Client: My target is a bacterial alpha-D-phosphohexomutase C-terminal domain-containing protein, possibly just one domain of it.

Target sequence: MLLRRIEEEYGPKGNVTKIDGLSVSFDDWRFNLRKSNTEPVIRLNVESRHNDALMRQKTEELLAKIVR

Starting nanobody (VHH): QVQLQESGGGLVQAGGSLRLSCAASGGNFSNWTMAWFRQAPGKAREFAAGIIMITGSTDYEDSVKGRFTISRDNAKNTMYLQMNSLKPEDTAVYYCAATREVLLFPGKRASDYDYWGKGTQVTVSS

Predicted complex (target, then binder):
Amino acid sequence: MLLRRIEEEYGPKGNVTKIDGLSVSFDDWRFNLRKSNTEPVIRLNVESRHNDALMRQKTEELLAKIVR
Amino acid sequence: QVQLQESGGGLVQAGGSLRLSCAASGGNFSNWTMAWFRQAPGKAREFAAGIIMITGSTDYEDSVKGRFTISRDNAKNTMYLQMNSLKPEDTAVYYCAATREVLLFPGKRASDYDYWGKGTQVTVSS
Repeated sequence: MLLRRIEEEYGPKGNVTKIDGLSVSFDDWRFNLRKSNTEPVIRLNVESRHNDALMRQKTEELLAKIVR
Repeated sequence: QVQLQESGGGLVQAGGSLRLSCAASGGNFSNWTMAWFRQAPGKAREFAAGIIMITGSTDYEDSVKGRFTISRDNAKNTMYLQMNSLKPEDTAVYYCAATREVLLFPGKRASDYDYWGKGTQVTVSS
């Protein structure tokens, strides 16, 4: 349910893959959002192309939408 | 290459305090989750405290709440554990752990973490 909600918002804007949870790639950044198979934990990875400020901005944006 | 180095362990009397540090190197840790685990002799390694480096959000095992405070300094890639009101039951090797992902709901199992320090001994005498 969480992954579907995030995919609906972000997927149309990027390139979606689902090999390990939800991955969405954009021109200058990407994220992977996945659930652990064995633990009640959700993992979020955000990367950017040499742009730490963008990485932090998008991490905070995604966290706000995940936790709401 | 990611490396984690703990410091600040030692011998202290019950009721005393210690401050542990974990210096991280080999990357930008601002998006990482870091934690302290501890292992008493003959027992499994267990979560003590964790912190999401970007937000500063923290979580604690019930047995240490109110006594331990985890914090970080992102400019130094360093995580700290302030341990107050120490008890003999707190005697353990304390490990710094890290993973490059934000862990939500929360990451309290050792398998959630990819990188580990060698540990620092904390001994609390009665």

What does the site look like?

Consultant: It combines target strands, including R34 and I42 through E47, a loop from T38 to V41, and a helical face from D52 to I66. The nanobody's CDR3 runs along the strand edge, while CDR1 and CDR2 meet the helix. Numbering is sequential along each chain and follows no antibody scheme. All structures and binding effects here are predicted, not measured.

Client: Take the starting nanobody as the baseline. What does I54V/L103F, in CDR2 and CDR3, do?

Consultant: The predicted effect is strongly negative. In the baseline, I54 rests on the target's R56, T59 and E60, and L103 on its V41 and R43. The variant has no reliable pose. Shortening one side chain or enlarging the other could spoil the fit, but this trial cannot separate them.

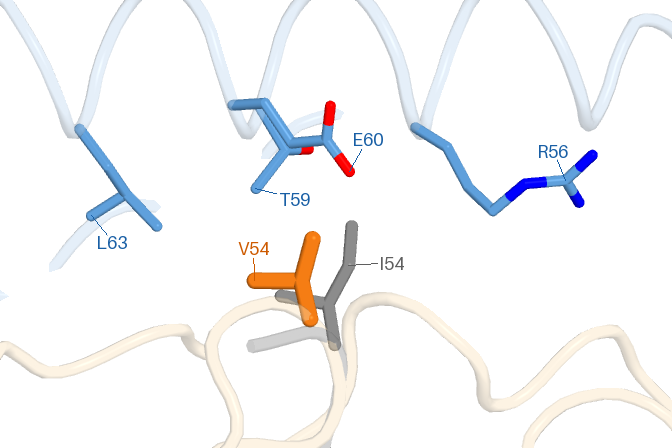
I54V near the target's R56, T59, E60 and L63, with the old side chain gray, the new one orange and target residues blue. These views use one predicted model apiece and draw its polar contacts as dashes; the text goes by what most predictions agree on, which may be fewer bonds.

Client: And I54N alone?

Consultant: It is predicted to bind more weakly. Asparagine only grazes the target's T59, E60 and L63, and the packing on R56 is gone. Even polar residues offer nonpolar carbons to lean on, and an amide probably uses that surface less well than isoleucine.

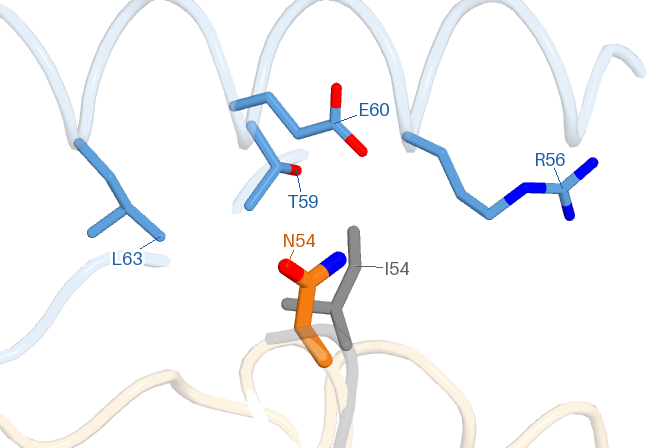
I54N beside target residues R56, T59, E60 and L63.

Client: What about I54V with L104I in CDR3?

Consultant: Predicted binding is essentially unchanged, so the baseline stays. Valine packs only on the target's R56. I104, like the leucine, shares a backbone hydrogen bond with the target's I42 and packs on I42, L63 and I66, though the binder's E101 loses its packing on L44 and N45. These aliphatic swaps seem tolerable together, which points toward L103F as the trouble in the first trial.

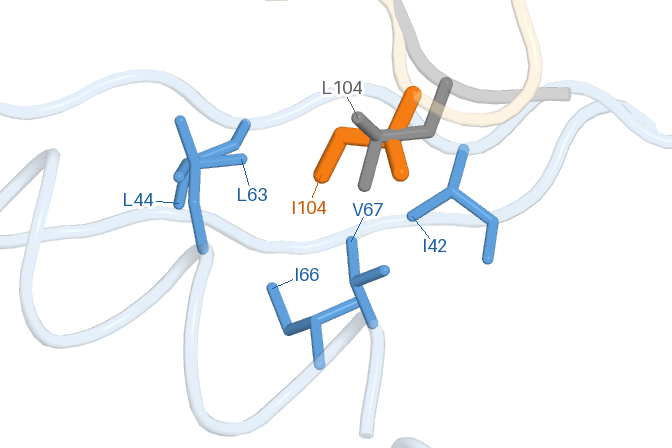
L104I among the target's I42, L44, L63, I66 and V67.

Client: How does S30R/N31P in CDR1 fare?

Consultant: It underperforms badly in silico. S30 only brushes the target's M55 and R56, whereas N31 packs on M55 and T59 and hydrogen-bonds to T59. No dependable pose emerges for the variant. Proline removes the amide and constrains the backbone, and arginine brings positive charge near R56, so either could be responsible.

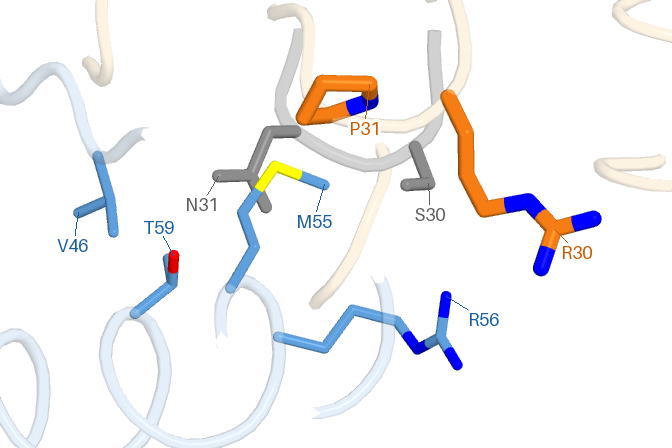
S30R/N31P laid onto the baseline's pose, with target residues V46, M55, R56 and T59.

Client: What happens with I54W?

Consultant: Predicted binding is weaker. Tryptophan covers the target's R56, T59 and E60 and adds L63, while the binder's R100 gains a backbone hydrogen bond to N45 and packs on E47 with a salt bridge. But the binder's N31, E101 and L103 lose packing on T59, N45 and V41, respectively. The large ring may shift the whole nanobody, costing more than it adds.

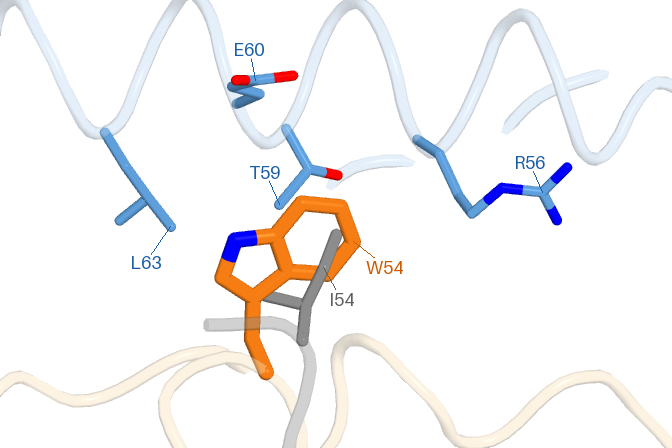
I54W against the target's R56, T59, E60 and L63.

Client: And T99L, in CDR3?

Consultant: That has a negative predicted effect. Threonine hydrogen-bonds to the target's R43, and with leucine the complex cannot be placed reliably. The lost hydroxyl could matter, but so could replacing a compact, beta-branched side chain with a longer one.

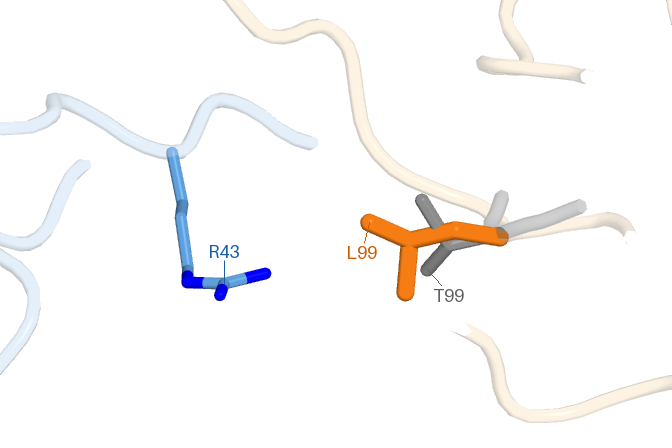
T99L next to the target's R43.

Client: Further along CDR3, what does S111G do?

Consultant: The predicted effect is neutral. Serine has no consistent target contact, and glycine just skims the target's R43. The binder's E101 loses packing on L44 and N45 without an evident penalty. The serine side chain appears dispensable.

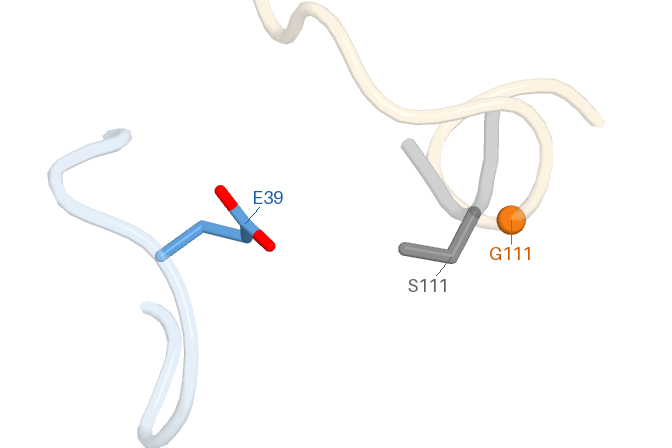
S111G with the target's E39.

Client: How about L104F/D112K, both in CDR3?

Consultant: This pair is predicted to bind much more weakly and yields no trustworthy pose. L104 normally nestles among the target's I42, L63 and I66, where a phenyl ring might not fit. D112 sits near the like-charged target E39 and hydrogen-bonds through its backbone to R43. Lysine would relieve that repulsion but could create another with R43. Neither mutation can be singled out.

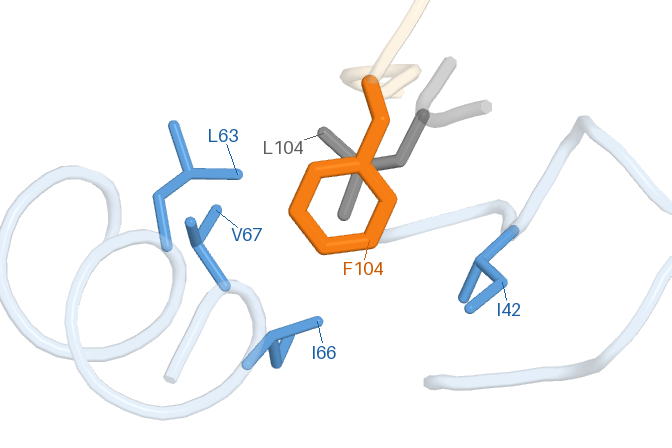
L104F near target residues I42, L63, I66 and V67.

Client: What is the result for W32Y in CDR1?

Consultant: Predicted binding is far weaker, and the pose becomes uncertain. W32 has no persistent contact with the target, so the contacts don't explain this. It may support the nanobody's own loops in a way the smaller tyrosine cannot.

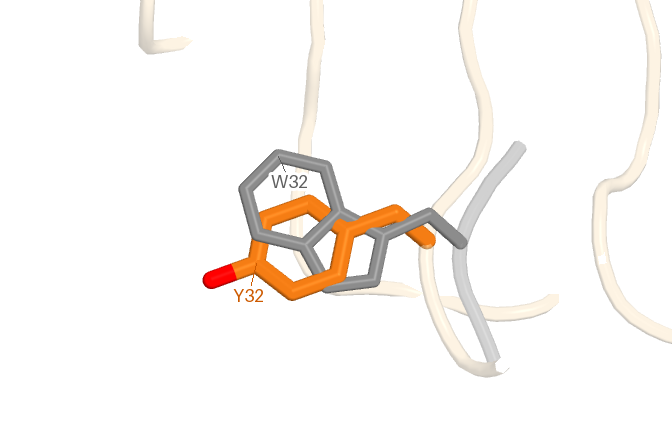
W32Y, with no target residue close enough to be drawn.

Client: And F105Y in CDR3?

Consultant: It falls far short of the baseline in silico. Phenylalanine lies against the target's I42, while the tyrosine variant has no convincing pose. The only addition is a hydroxyl, which may be too cramped here or lack a hydrogen-bonding partner.

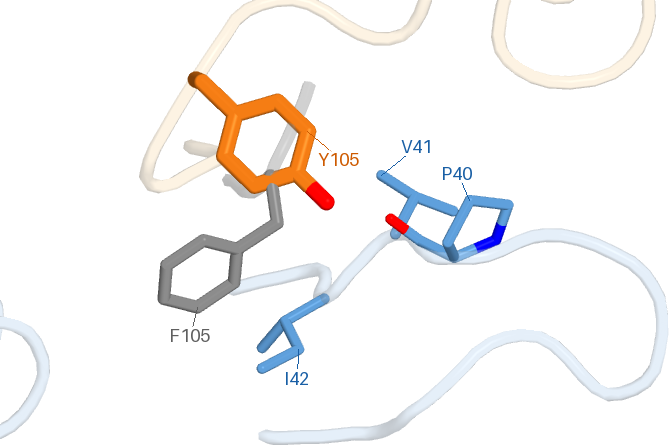
F105Y laid onto the baseline's pose, beside the target's P40, V41 and I42.

Client: What does L103G do?

Consultant: The predicted effect is negative. Leucine's packing on the target's V41 and R43 gives way to faint contact with I42 and L63. The binder's V102 gains packing on L44, but its E101 loses the R43 salt bridge and N45 packing, and its L104 loses the backbone bond to I42. Flexible glycine probably loosens this whole stretch, suggesting that leucine helps align its neighbors.

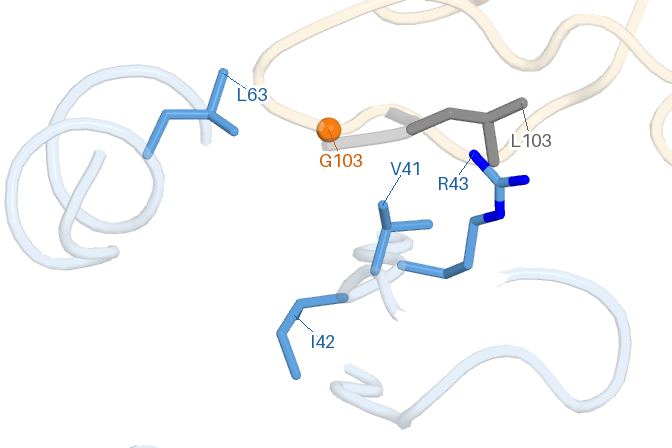
L103G with target residues V41, I42, R43 and L63.

Client: And F105L/S111H?

Consultant: It performs on a par with the baseline in silico. L105 gives up the packing on the target's I42 and only brushes P40 and V41. H111 grazes the target's E39, where serine had no regular partner. Unless the mutations offset each other, position 105 does not need an aromatic ring.

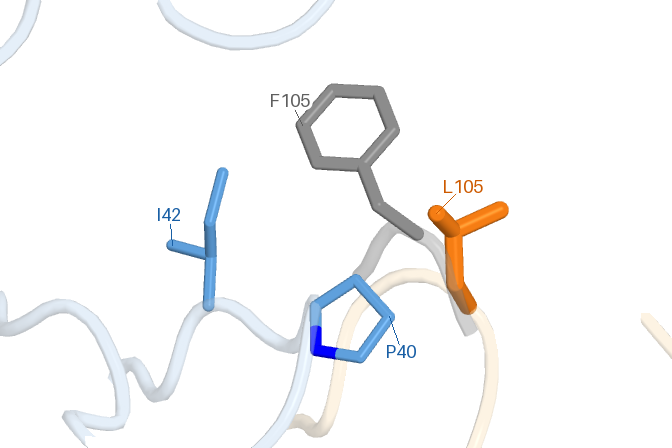
F105L near the target's P40 and I42.

Client: What about D112S alone?

Consultant: Predicted binding is stronger, and this becomes the baseline. Aspartate puts a negative charge near the target's E39. Serine instead hydrogen-bonds to E39 and keeps the backbone bond to R43. Turning repulsion into a hydrogen bond plausibly outweighs two losses: the binder's R109 salt bridge with E39, and its L103 packing on V41.

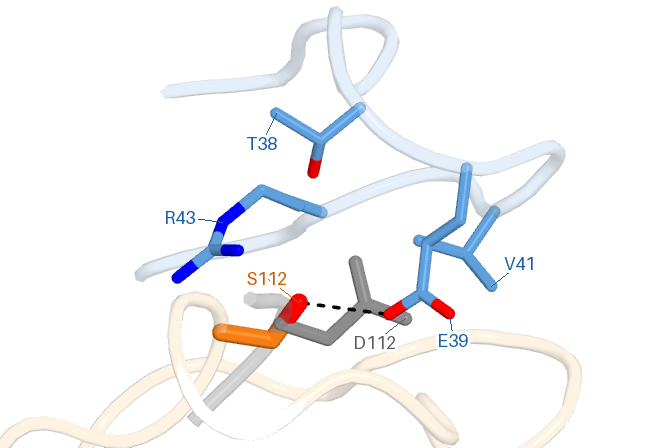
D112S among target residues T38, E39, V41 and R43.

Client: On that baseline, how does I52L/T99V, in CDR2 and CDR3, do?

Consultant: It outperforms the baseline in silico, so both mutations carry forward. Neither residue at binder position 52 touches the target consistently. T99 by now only skims the target's R43, as does valine, while the binder's R100 gains a backbone hydrogen bond to N45. Valine keeps threonine's branched shape, unlike the earlier leucine, and might help settle the loop, but the credit belongs to the pair.

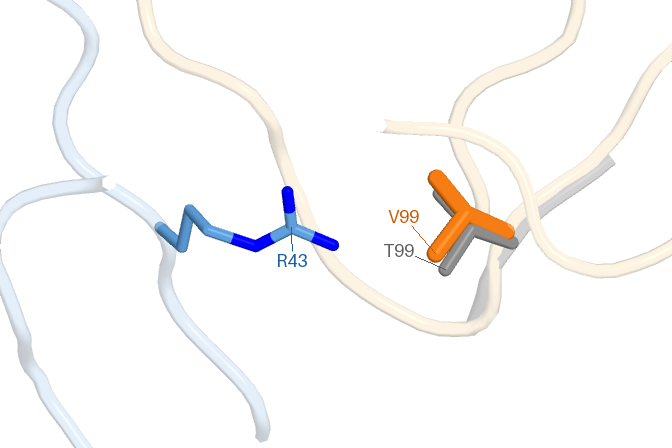
T99V beside the target's R43.

Client: And L103F/S111N?

Consultant: The predicted effect is sharply negative. Phenylalanine packs on the target's R43, as leucine does. N111 packs on the target's T38, which serine only brushes, and the binder's E101 loses packing on N45. These small shifts hardly explain the drop. L103F appears in two poor variants while position 111 tolerates other changes, so the ring is the likelier cause, though it is never tested alone.

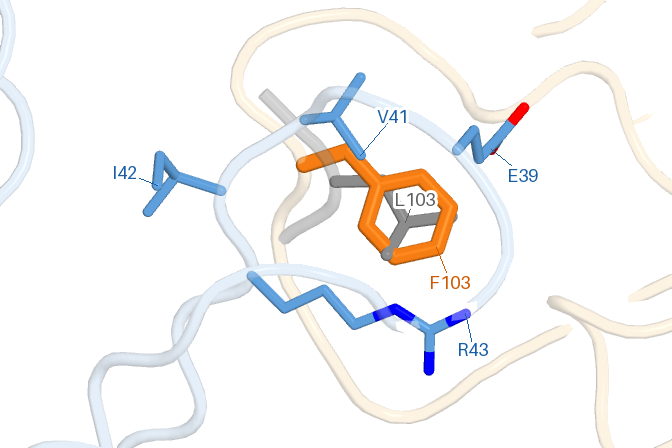
L103F with the target's E39, V41, I42 and R43.

Client: What comes of E101T/V102A in CDR3?

Consultant: It is predicted to bind far more weakly, with no reliable pose. E101 forms salt bridges with the target's R34 and R43 and packs along R43, L44 and N45. V102 pairs its backbone with the target's L44 and rests on L63. Threonine lacks the charge and reach, and alanine offers less nonpolar surface and favors strands less. Either loss could matter.

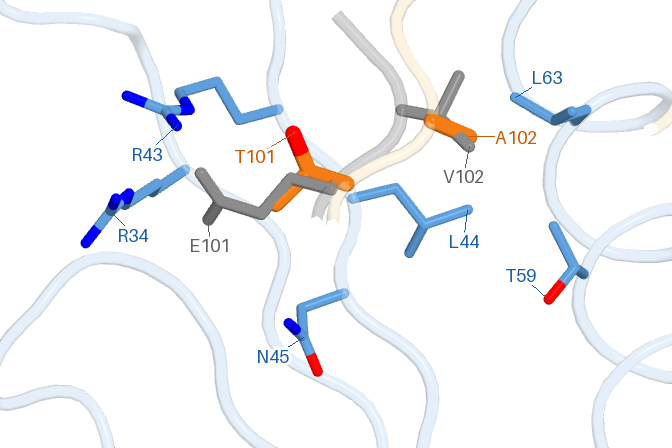
E101T/V102A facing target residues R34, R43, L44, N45, T59 and L63.

Client: How does N31H fare?

Consultant: It underperforms by a wide margin in silico. Histidine keeps the packing on the target's M55 but loses both the packing and the hydrogen bond with T59. The binder's E101 also loses packing on N45. A small amide seems to fit against this helix better than a ring does.

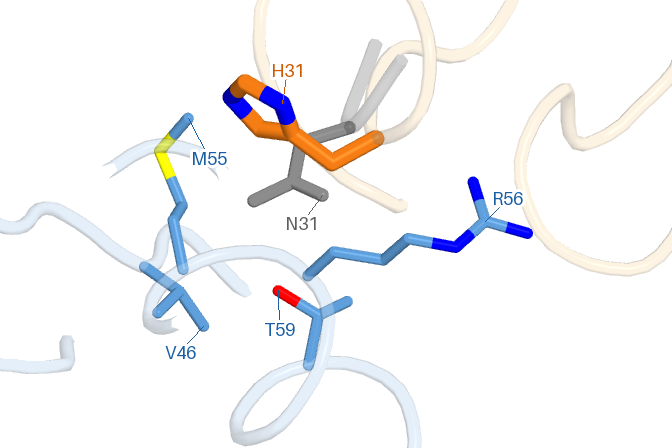
N31H near the target's V46, M55, R56 and T59.

Client: And F105P?

Consultant: The predicted effect is positive, and it joins the baseline. Here phenylalanine only grazes the target's P40 and V41, whereas proline packs on V41. The binder's L104 loses packing on I42 and I66 but retains its backbone bond. Proline may hold the loop in a suitable bend while fitting a spot that apparently accepts leucine but not tyrosine.

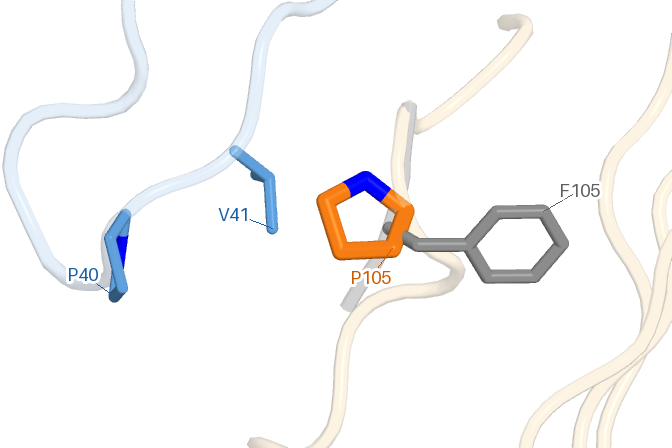
F105P beside target residues P40 and V41.

Client: Which design comes out best overall?

Consultant: The one carrying I52L/T99V/F105P/D112S. It is predicted to bind much more tightly than the starting nanobody, and its modelled interface is confident.

Final sequence: QVQLQESGGGLVQAGGSLRLSCAASGGNFSNWTMAWFRQAPGKAREFAAGILMITGSTDYEDSVKGRFTISRDNAKNTMYLQMNSLKPEDTAVYYCAAVREVLLPPGKRASSYDYWGKGTQVTVSS

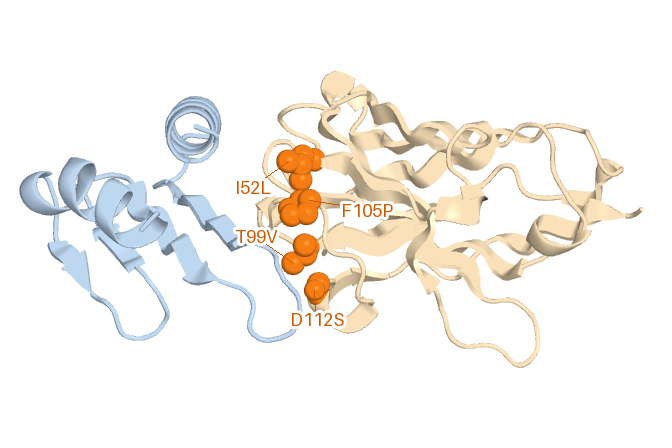
The final complex, with the target pale blue, the binder pale orange and side chains that differ from the start as orange spheres.

Client: So what does this target want from a binder?

Consultant: The predictions favor a CDR3 that lies along the target's strand, with the backbones of binder residues R100, V102 and L104 bonding to N45, L44 and I42. They favor an acidic side chain at 101 to meet the target's R34 and R43, and aliphatic ones from 102 to 104, notably leucine at 103. Compact residues suit the flanks: valine at 99, tested with leucine at 52, and proline at 105 against the target's V41. Near the target's E39, a small neutral hydrogen-bond donor at 112 is preferred, while the binder's K108 and R109 also hydrogen-bond to that target loop.

On the helical face, the binder's N28 bonds to the target's D52. Its N31 packs on M55 and T59 and, in the final design, bonds to the backbone of V46. Position 54 favors a modest aliphatic side chain. Binder W32 is worth keeping despite its lack of steady contact.

The predictions argue against histidine at 31, asparagine or tryptophan at 54, leucine at 99, glycine at 103, tyrosine at 105 and a negative charge at 112. Phenylalanine at 103 is also suspect, as are the pairs S30R/N31P, L104F/D112K and E101T/V102A.